A site built from short helical stretches and loops poses a mixed chemical problem: a binder must cover exposed hydrophobic side chains while accommodating the charges and backbone groups among them. The site considered here, on the high affinity nerve growth factor receptor of Araneoidea spiders, was of this kind, and the binder was a nanobody of 123 residues. All structures were computed, and every effect on binding was estimated from the modelled interfaces rather than measured.

The target sequence, possibly a single domain of the receptor, was: MLPIRWMAPESITYGKFSLESDVWAYGVVLWEIFTLGKQPYYGHSNDEVVKLILQGILLSPPENSPPFICALMAGCWKTEVKDRFTFPEVYDMISPHIPDSRLVATPSQEDSDLRMDNENYLLPTGVTVLT

The starting nanobody was: QVQLVESGGGLAQAGGSLRLSCAASGRTSSIEVIAWFRQPPGKEREFVAAGTWDIGDTYYADSVKGRFTISRDNAKNTVYLQMNSLKPEDTAVYYCAASRFKIYALPELLDYWGQGTQVTVSS

Folding the sequences together gives this model.
Amino acid sequence: MLPIRWMAPESITYGKFSLESDVWAYGVVLWEIFTLGKQPYYGHSNDEVVKLILQGILLSPPENSPPFICALMAGCWKTEVKDRFTFPEVYDMISPHIPDSRLVATPSQEDSDLRMDNENYLLPTGVTVLT
Amino acid sequence: QVQLVESGGGLAQAGGSLRLSCAASGRTSSIEVIAWFRQPPGKEREFVAAGTWDIGDTYYADSVKGRFTISRDNAKNTVYLQMNSLKPEDTAVYYCAASRFKIYALPELLDYWGQGTQVTVSS
């Protein structure tokens, strides 16, 4: 079964799977995180989702998403591969906004040391509640 | 709703040619793409060629590019696959498929399938 709701337009049309289509899928995963696990395109059949993706009708960033998150989603979901963000560009957009203490950790002198806390952020367990 | 029937398969010698036909019937106005796939012995079904229903745009697998040509009879709802310079590796069951969307290469997403026609290429 194909993961249609995470697929880039070129994957649907041509069967092309690449780093560029991975960026599209990353954007959908980001959307899932900021909706606390909602299904992408909820309420639509698979046929309807294919039509939406190929027509360029995309998911909307969740209400109250930070502006840089909205920009990440928009850049990940460019229909044309040449216009789409690359992973280095995604990193450059995220890195200024990564609070070392996004995890529930006691803040201390260790702003320079908080890169270790980022390891926990790569695997958010749902123990940290976001609303 | 749409029925697809392949014909024109058979035996060919290496270097020879065959032309496959795919006759479409039923609600053919809904077709956006027509495609050819093949299933070699013991292997999974693989993409061969596709085009928009009017054959305005075409797309070919690298393994057949320059040897195979997709075309359509303007007077009929029949699409052809002209296969030239045949190789033993072209031996397969060939399937015609169609989609309501611009989807060329992923068999899981194609709406309509024929039953297949055998092509055998001897060395």
């Amino acid at each position: 079964m194909l993961p249609i709701r995470w697929m880039a337009p070129e994957s649907i049309t041509y069967g092309k799977f690449s780093l560029e289509s991975d960026v599209w899928a990353y954007g959908v995963v980001l959307w899932e995180i900021f909706t606390l696990g909602k299904q992408p395109y909820y309420g639509h059949s698979n046929d309807e989702v294919v039509k939406l993706i190929l027509q360029g009708i995309l998911l909307s960033p969740p209400e109250n998403s930070p502006p840089f998150i909205c920009a990440l989603m928009a850049g990940c979901w460019k229909t044309e591969v040449k216009d789409r963000f690359t992973f280095p560009e995604v990193y450059d957009m995220i890195s200024p906004h990564i609070p070392d203490s996004r995890l529930v950790a006691t803040p201390s002198q260790e702003d320079s040391d908080l890169r270790m806390d980022n390891e926990n952020y790569l695997l958010p367990t749902g123990v940290t509640v976001l609303t | 709703q749409v029925q697809l029937v392949e014909s024109g398969g058979g035996l060919a010698q290496a270097g020879g040619s065959l032309r496959l036909s795919c006759a479409a019937s039923g609600r053919t106005s809904s077709i956006e793409v027509i495609a050819w796939f093949r299933q070699p012995p013991g292997k999974e079904r693989e993409f061969v060629a596709a085009g928009t229903w009017d054959i305005g745009d075409t797309y070919y697998a690298d393994s057949v590019k320059g040897r195979f040509t997709i075309s359509r009879d303007n007077a009929k709802n029949t699409v052809y696959l002209q296969m030239n310079s045949l190789k033993p590796e072209d031996t397969a069951v060939y399937y015609c498929a169609a989609s309501r969307f611009k989807i060329y290469a992923l068999p899981e997403l194609l709406d309509y399938w024929g039953q297949g026609t055998q092509v055998t290429v001897s060395s």

Residues were numbered sequentially along each chain, not by an antibody convention. In the starting model, the binder relied mainly on its third complementarity-determining region (CDR3), which met a hydrophobic surface formed by target Leu2, Ile4, Ile12 and Val50, the segment around target Thr13 and Tyr14, and the acidic target Asp47. Binder Tyr59, in CDR2, also lay against target Tyr14. Each variant was made from, and compared with, the best design so far, termed the working design.

## Variant 1: Leu109→Val

When Leu109→Val was introduced into CDR3, the predicted complex was far weaker. Leucine had rested against target Leu2 and Ile4, whereas the variant could not be placed reliably on the target. Valine is one carbon shorter and may have lacked the reach to cover this hydrophobic patch.

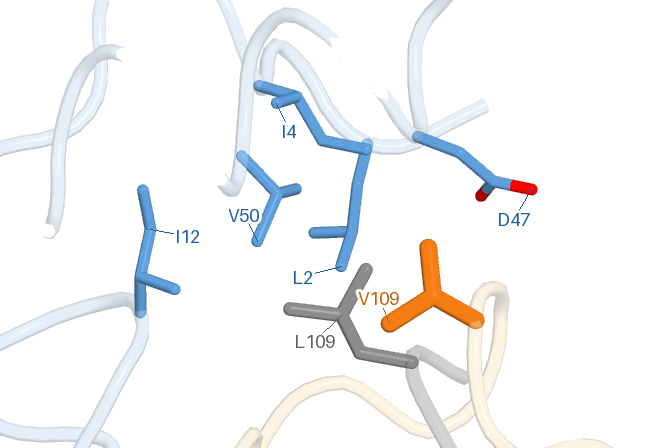
Leu109→Val is shown with the old side chain in gray, the new one in orange, and target Leu2, Ile4 and Ile12 in blue. In every panel, a dashed line is a polar contact in that particular model; the text goes by what most predictions agree on, which may be fewer bonds.

## Variant 2: Ile103→Leu and Leu109→Phe

With Ile103→Leu and Leu109→Phe in CDR3, the target was predicted to be engaged far less well. Binder Ile103 had contacted target Ile12, while Leu109 had covered target Leu2 and Ile4. No dependable arrangement emerged for the variant. Both replacements were hydrophobic, suggesting that shape mattered too, although their effects could not be separated.

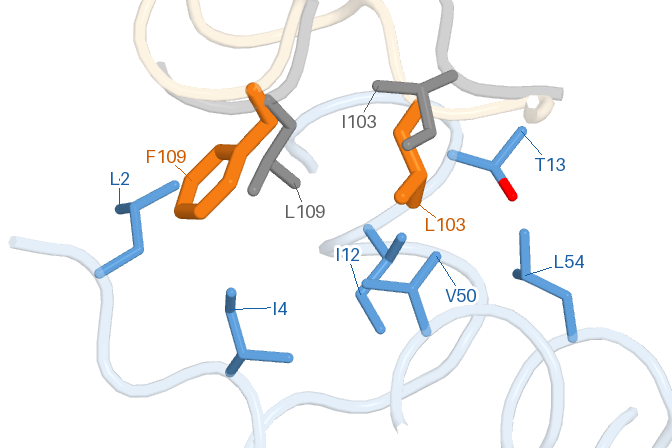
Ile103→Leu and Leu109→Phe are superimposed on the earlier pose, with target Leu2, Ile4 and Ile12.

## Variant 3: Tyr104→Arg

Tyr104→Arg moved predicted binding sharply downward. This CDR3 tyrosine had formed a backbone-to-backbone hydrogen bond with target Thr13 and lain against target Tyr14. Arginine offers the same backbone groups, yet the variant had no well-defined binding mode, so the aromatic side chain may have helped hold the backbone in position.

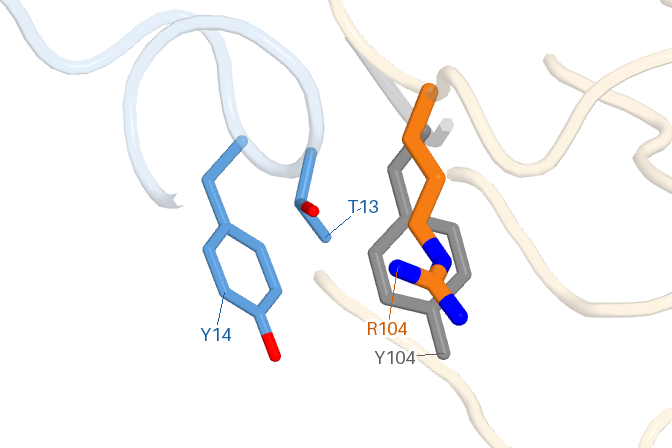
Tyr104→Arg is shown beside target Thr13 and Tyr14.

## Variant 4: Ile103→Gln and Tyr104→Ala

The variant carrying Ile103→Gln and Tyr104→Ala was expected to bind much more weakly than the working design. The original pair had spanned target Ile12 to Tyr14, and the new contacts were too uncertain to interpret. Either a polar amide beside target Ile12 or the loss of the ring beside target Tyr14 could have been responsible.

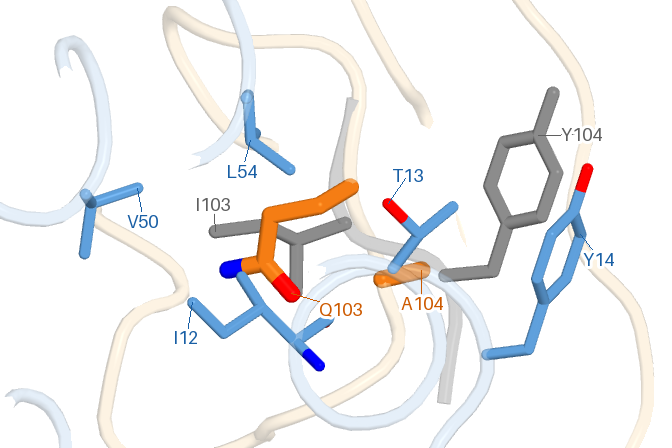
Ile103→Gln and Tyr104→Ala are overlaid on the earlier pose, with target Ile12, Thr13 and Tyr14.

## Variant 5: Tyr104→His

For the Tyr104→His variant, the computed affinity declined steeply, and no trustworthy complex was obtained. Histidine is aromatic, but its smaller, more polar ring probably substituted poorly for tyrosine against target Tyr14.

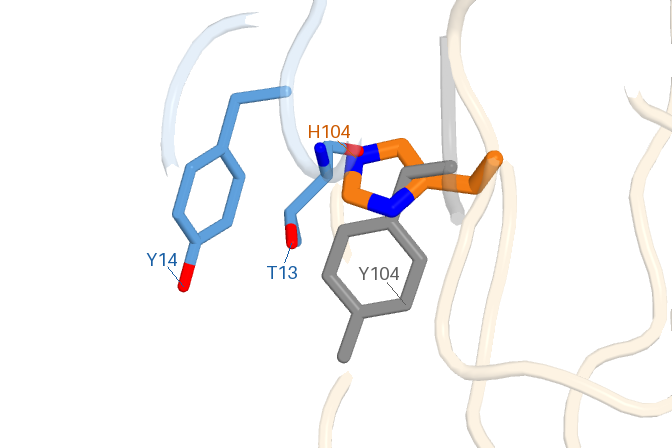
Tyr104→His appears with target Thr13 and Tyr14.

## Variant 6: Ile103→Trp

When Ile103→Trp was introduced, the modelled complex was much weaker. Isoleucine had fitted against target Ile12, but the tryptophan variant had no convincing placement. The indole may have been too bulky for this position despite its hydrophobicity.

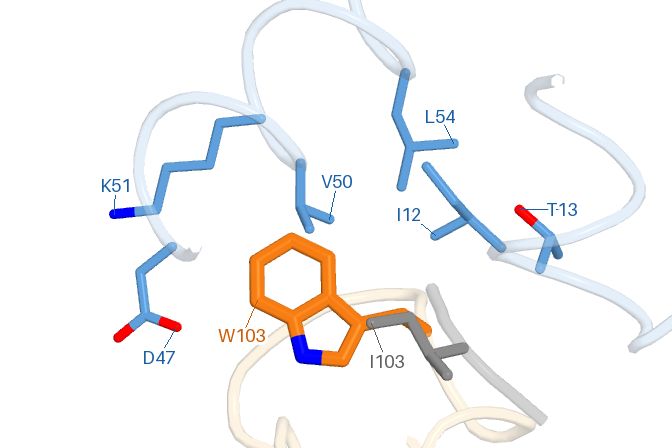
Ile103→Trp is shown among target Ile12, Thr13, Val50 and Leu54.

## Variant 7: Arg100→Trp

With Arg100→Trp in CDR3, predicted engagement was far poorer than that of the working design. Arginine had formed a salt bridge with target Asp47, which a neutral indole cannot make. The new geometry was uncertain, but losing the positive charge may also have left the repulsion between binder Asp111 and target Asp47 uncompensated.

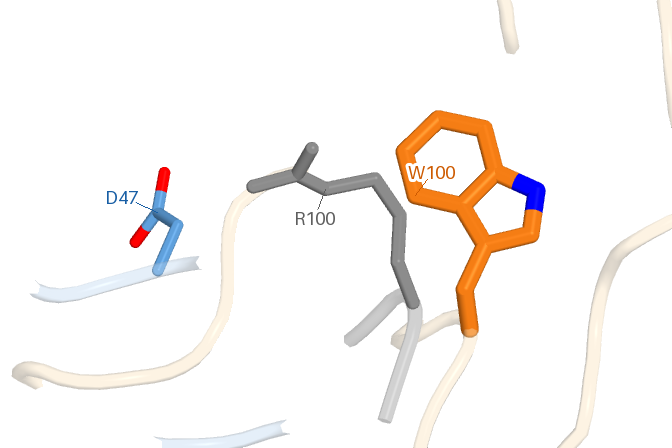
Arg100→Trp is shown with target Asp47.

## Variant 8: Tyr104→Ile and Ala105→Lys

Together, Tyr104→Ile and Ala105→Lys sent predicted binding steeply downward. Both original CDR3 residues had contacted target Tyr14, and the variant could not be positioned with confidence. Removing a ring and adding a long, charged neighbour might each have disturbed this aromatic contact.

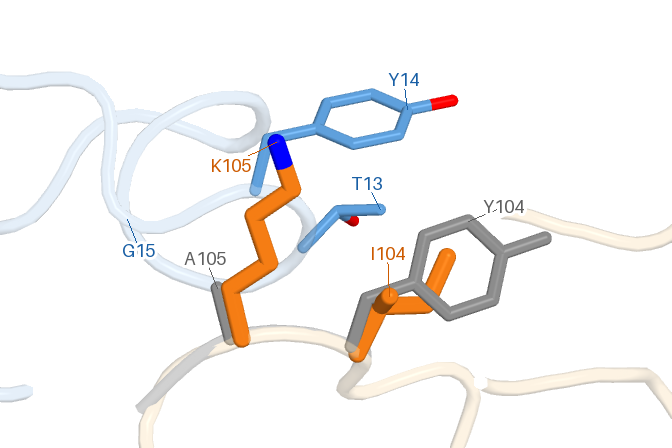
Tyr104→Ile and Ala105→Lys appear beside target Thr13, Tyr14 and Gly15.

## Variant 9: Lys102→Gly and Tyr104→Leu

The combination of Lys102→Gly and Tyr104→Leu was expected to bind far more weakly. Both CDR3 positions had made backbone hydrogen bonds to target Thr13, and no reliable contacts could be assigned afterwards. Glycine may have loosened the loop, though the earlier single replacements suggested that losing binder Tyr104 could suffice.

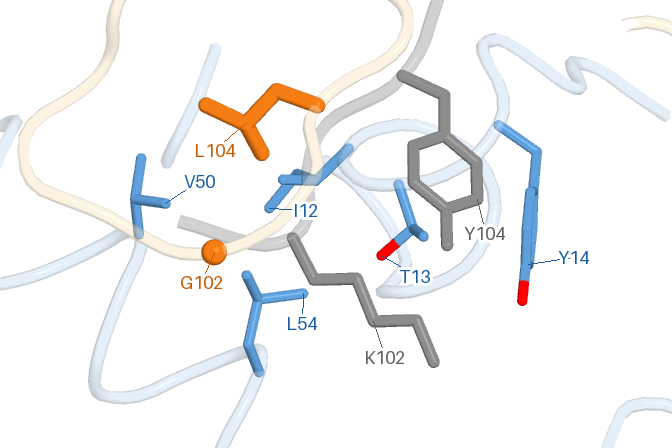
Lys102→Gly and Tyr104→Leu are shown with target Ile12, Thr13 and Tyr14.

## Variant 10: Arg100→Gly and Leu109→Ile

For the variant with Arg100→Gly and Leu109→Ile, predicted affinity fell greatly, and the binding mode was unresolved. Glycine removed the charge that had paired with target Asp47, while isoleucine shifted the branching of the side chain that had met target Leu2 and Ile4. Either could have contributed. The starting nanobody remained the working design.

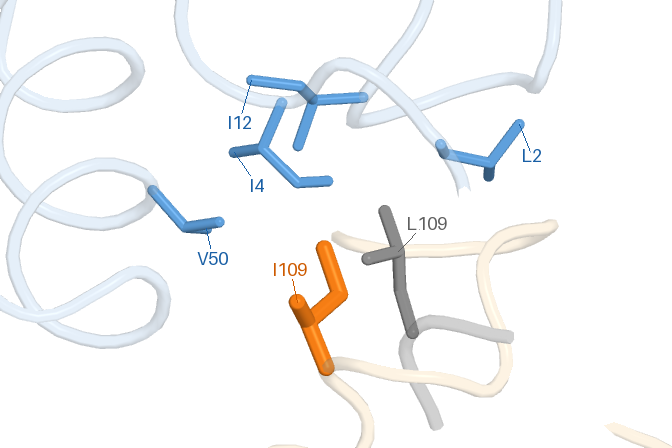
Leu109→Ile is shown with target Leu2, Ile4, Ile12 and Val50.

## Variant 11: Tyr59→Asp and Ile103→Thr

When Tyr59→Asp and Ile103→Thr were introduced, the predicted complex was tighter, and both were carried forward. Where isoleucine had made nonpolar contact with target Ile12, threonine formed a hydrogen bond to that residue's backbone. Binder Leu106 also gained contact with target Ile12. In contrast, binder Asp59 only grazed target Tyr14, and binder Ala105 no longer sat firmly against it. Threonine keeps isoleucine's β-branching while adding a hydroxyl, a plausible source of the gain, but this variant alone could not apportion credit.

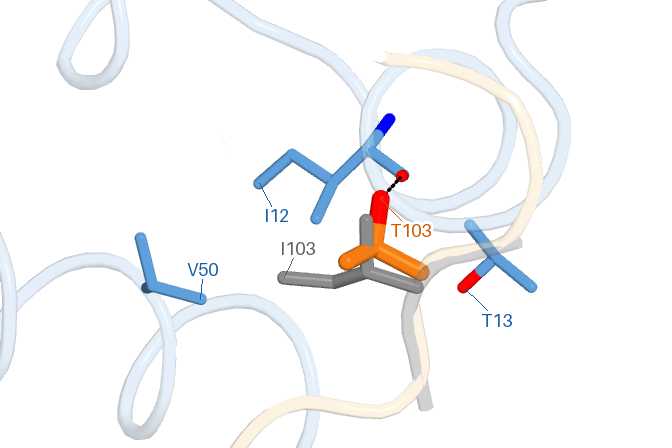
Ile103→Thr is shown beside target Ile12, Thr13 and Val50.

## Variant 12: Phe101→Leu

With Phe101→Leu in CDR3, the target was predicted to be engaged less well, and phenylalanine was retained. Its ring had lain across target Asp47, Val50 and Lys51, whereas leucine reached only Asp47 and Val50. Binder Ala105 regained contact with target Tyr14, but binder Lys102 lost its hydrogen bond to target Thr13, and binder Leu106 its contact with target Ile12. The broader ring probably both covered the helix and steadied the loop.

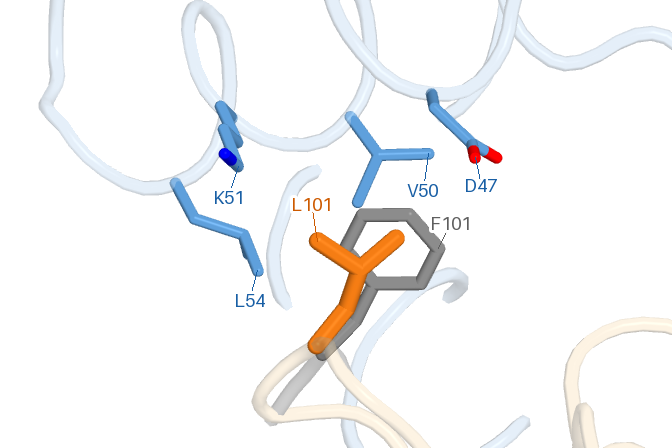
Phe101→Leu appears with target Asp47, Val50, Lys51 and Leu54.

## Variant 13: Asp59→Tyr

The reversion Asp59→Tyr moved predicted binding upward and entered the working design. Tyrosine restored the CDR2 contact with target Tyr14, presumably because a ring offers more surface to an aromatic partner than a short carboxylate does. The design now differed from the start only by Ile103→Thr, identifying that replacement as favorable in its own right.

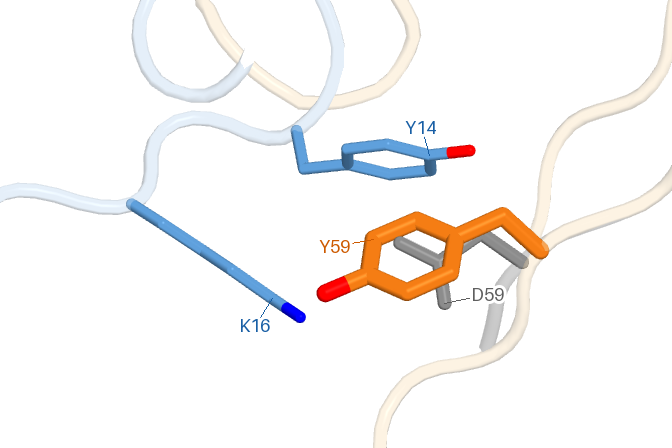
Asp59→Tyr is shown with target Tyr14 and Lys16.

## Variant 14: Lys102→Tyr

The Lys102→Tyr variant was expected to bind more weakly than the working design and was set aside. Tyrosine leaned on target Thr13 in place of the former backbone hydrogen bond. Elsewhere, binder Ala105, Leu106 and Leu109 gained contacts with target Tyr14, Phe17 and Ile12, respectively, while binder Tyr59 parted from target Tyr14 and binder Leu106 from target Ile12. The added packing apparently did not offset these losses.

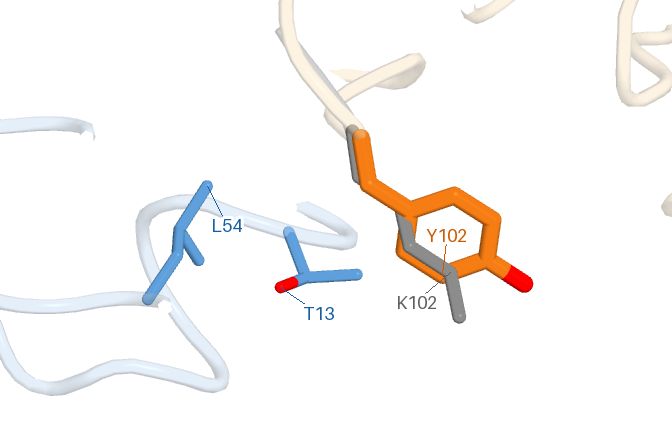
Lys102→Tyr is shown with target Thr13 and Leu54.

## Variant 15: Thr103→Tyr and Leu106→Asn

For the variant with Thr103→Tyr and Leu106→Asn, the computed affinity declined sharply, and neither replacement was kept. Threonine had bonded to the backbone of target Ile12, and leucine had covered target Ile12 and Gly15. With no credible model of the new complex, excess bulk at binder position 103 and lost hydrophobicity at 106 both remained possible causes.

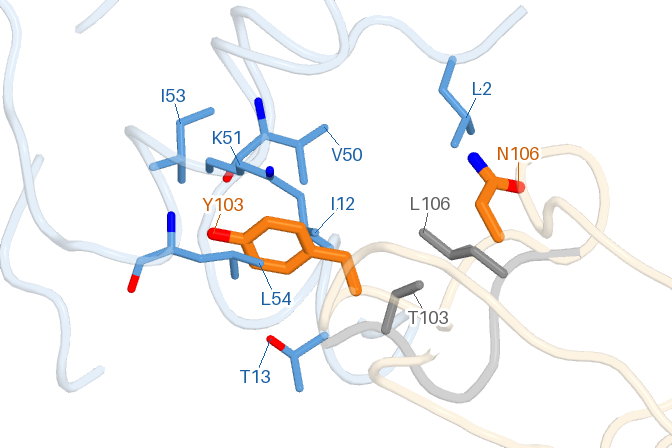
Thr103→Tyr and Leu106→Asn are superimposed on the earlier pose, with target Leu2, Ile12, Thr13 and Val50.

## Variant 16: Leu110→Met

When Leu110→Met was introduced into CDR3, the modelled complex was tighter, and this variant became the working design. Neither side chain touched the target consistently, so the contacts did not explain the gain.

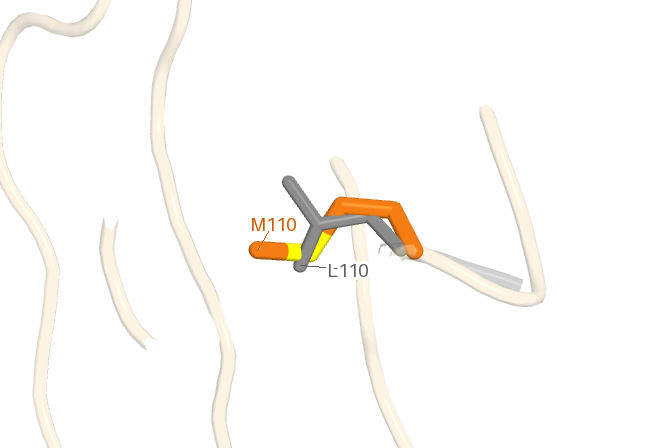
Leu110→Met is shown with no target residue near enough to be drawn.

## Variant 17: Ala105→Ile and Leu109→Gly

With Ala105→Ile and Leu109→Gly in place, predicted engagement was far worse, and the working design was unchanged. Alanine had only brushed target Thr13, Tyr14 and Gly15, while leucine had rested on target Leu2. The variant's placement was uncertain. Isoleucine may have crowded the target, glycine may have left its Leu2 uncovered, or both.

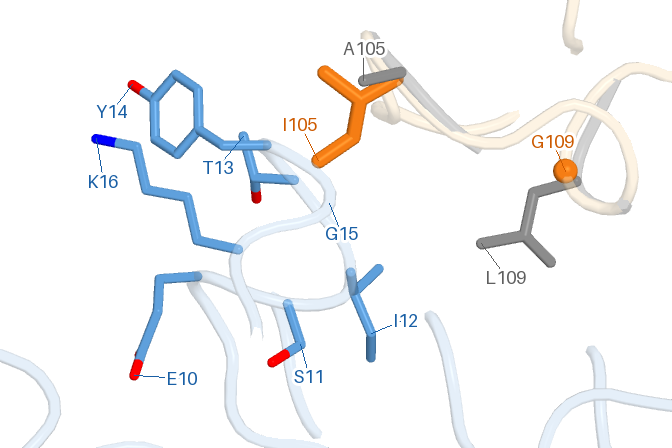
Ala105→Ile and Leu109→Gly are overlaid on the earlier pose, with target residues Glu10 to Lys16.

## The resulting design and the preferences of the site

The best design overall was variant 16, which carried Ile103→Thr and Leu110→Met. Its interface was modelled with confidence, and it was predicted to bind far better than the starting nanobody.

Its sequence was: QVQLVESGGGLAQAGGSLRLSCAASGRTSSIEVIAWFRQPPGKEREFVAAGTWDIGDTYYADSVKGRFTISRDNAKNTVYLQMNSLKPEDTAVYYCAASRFKTYALPELMDYWGQGTQVTVSS

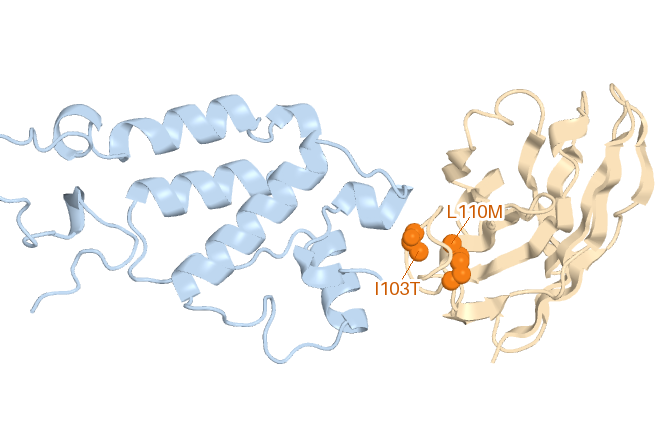
The final complex is shown with the target in pale blue, the binder in pale orange, and the side chains from Ile103→Thr and Leu110→Met as orange spheres.

The predictions favored an interface carried by CDR3 with support from CDR2. Around target Tyr14, they preferred tyrosine at binder positions 59 and 104, the latter also pairing its backbone with target Thr13. At binder position 103, they favored a compact threonine able to hydrogen-bond to the backbone of target Ile12. The helix bearing target Asp47, Val50 and Lys51 was best served by the positive charge of binder Arg100 and the broad ring of binder Phe101. Binder Leu106, Glu108 and Leu109 covered target Leu2, although only position 109 was tested alone, where leucine was preferred to valine. Methionine was favored at binder position 110 without a steady contact.

The changes to avoid, according to the predictions, were replacing either tyrosine, removing the charge at position 100, shrinking the side chain at 101 or 109, and placing a bulky aromatic residue at 102 or 103. Even conservative replacements could be costly, suggesting that this site selected for side-chain shape as well as chemical class.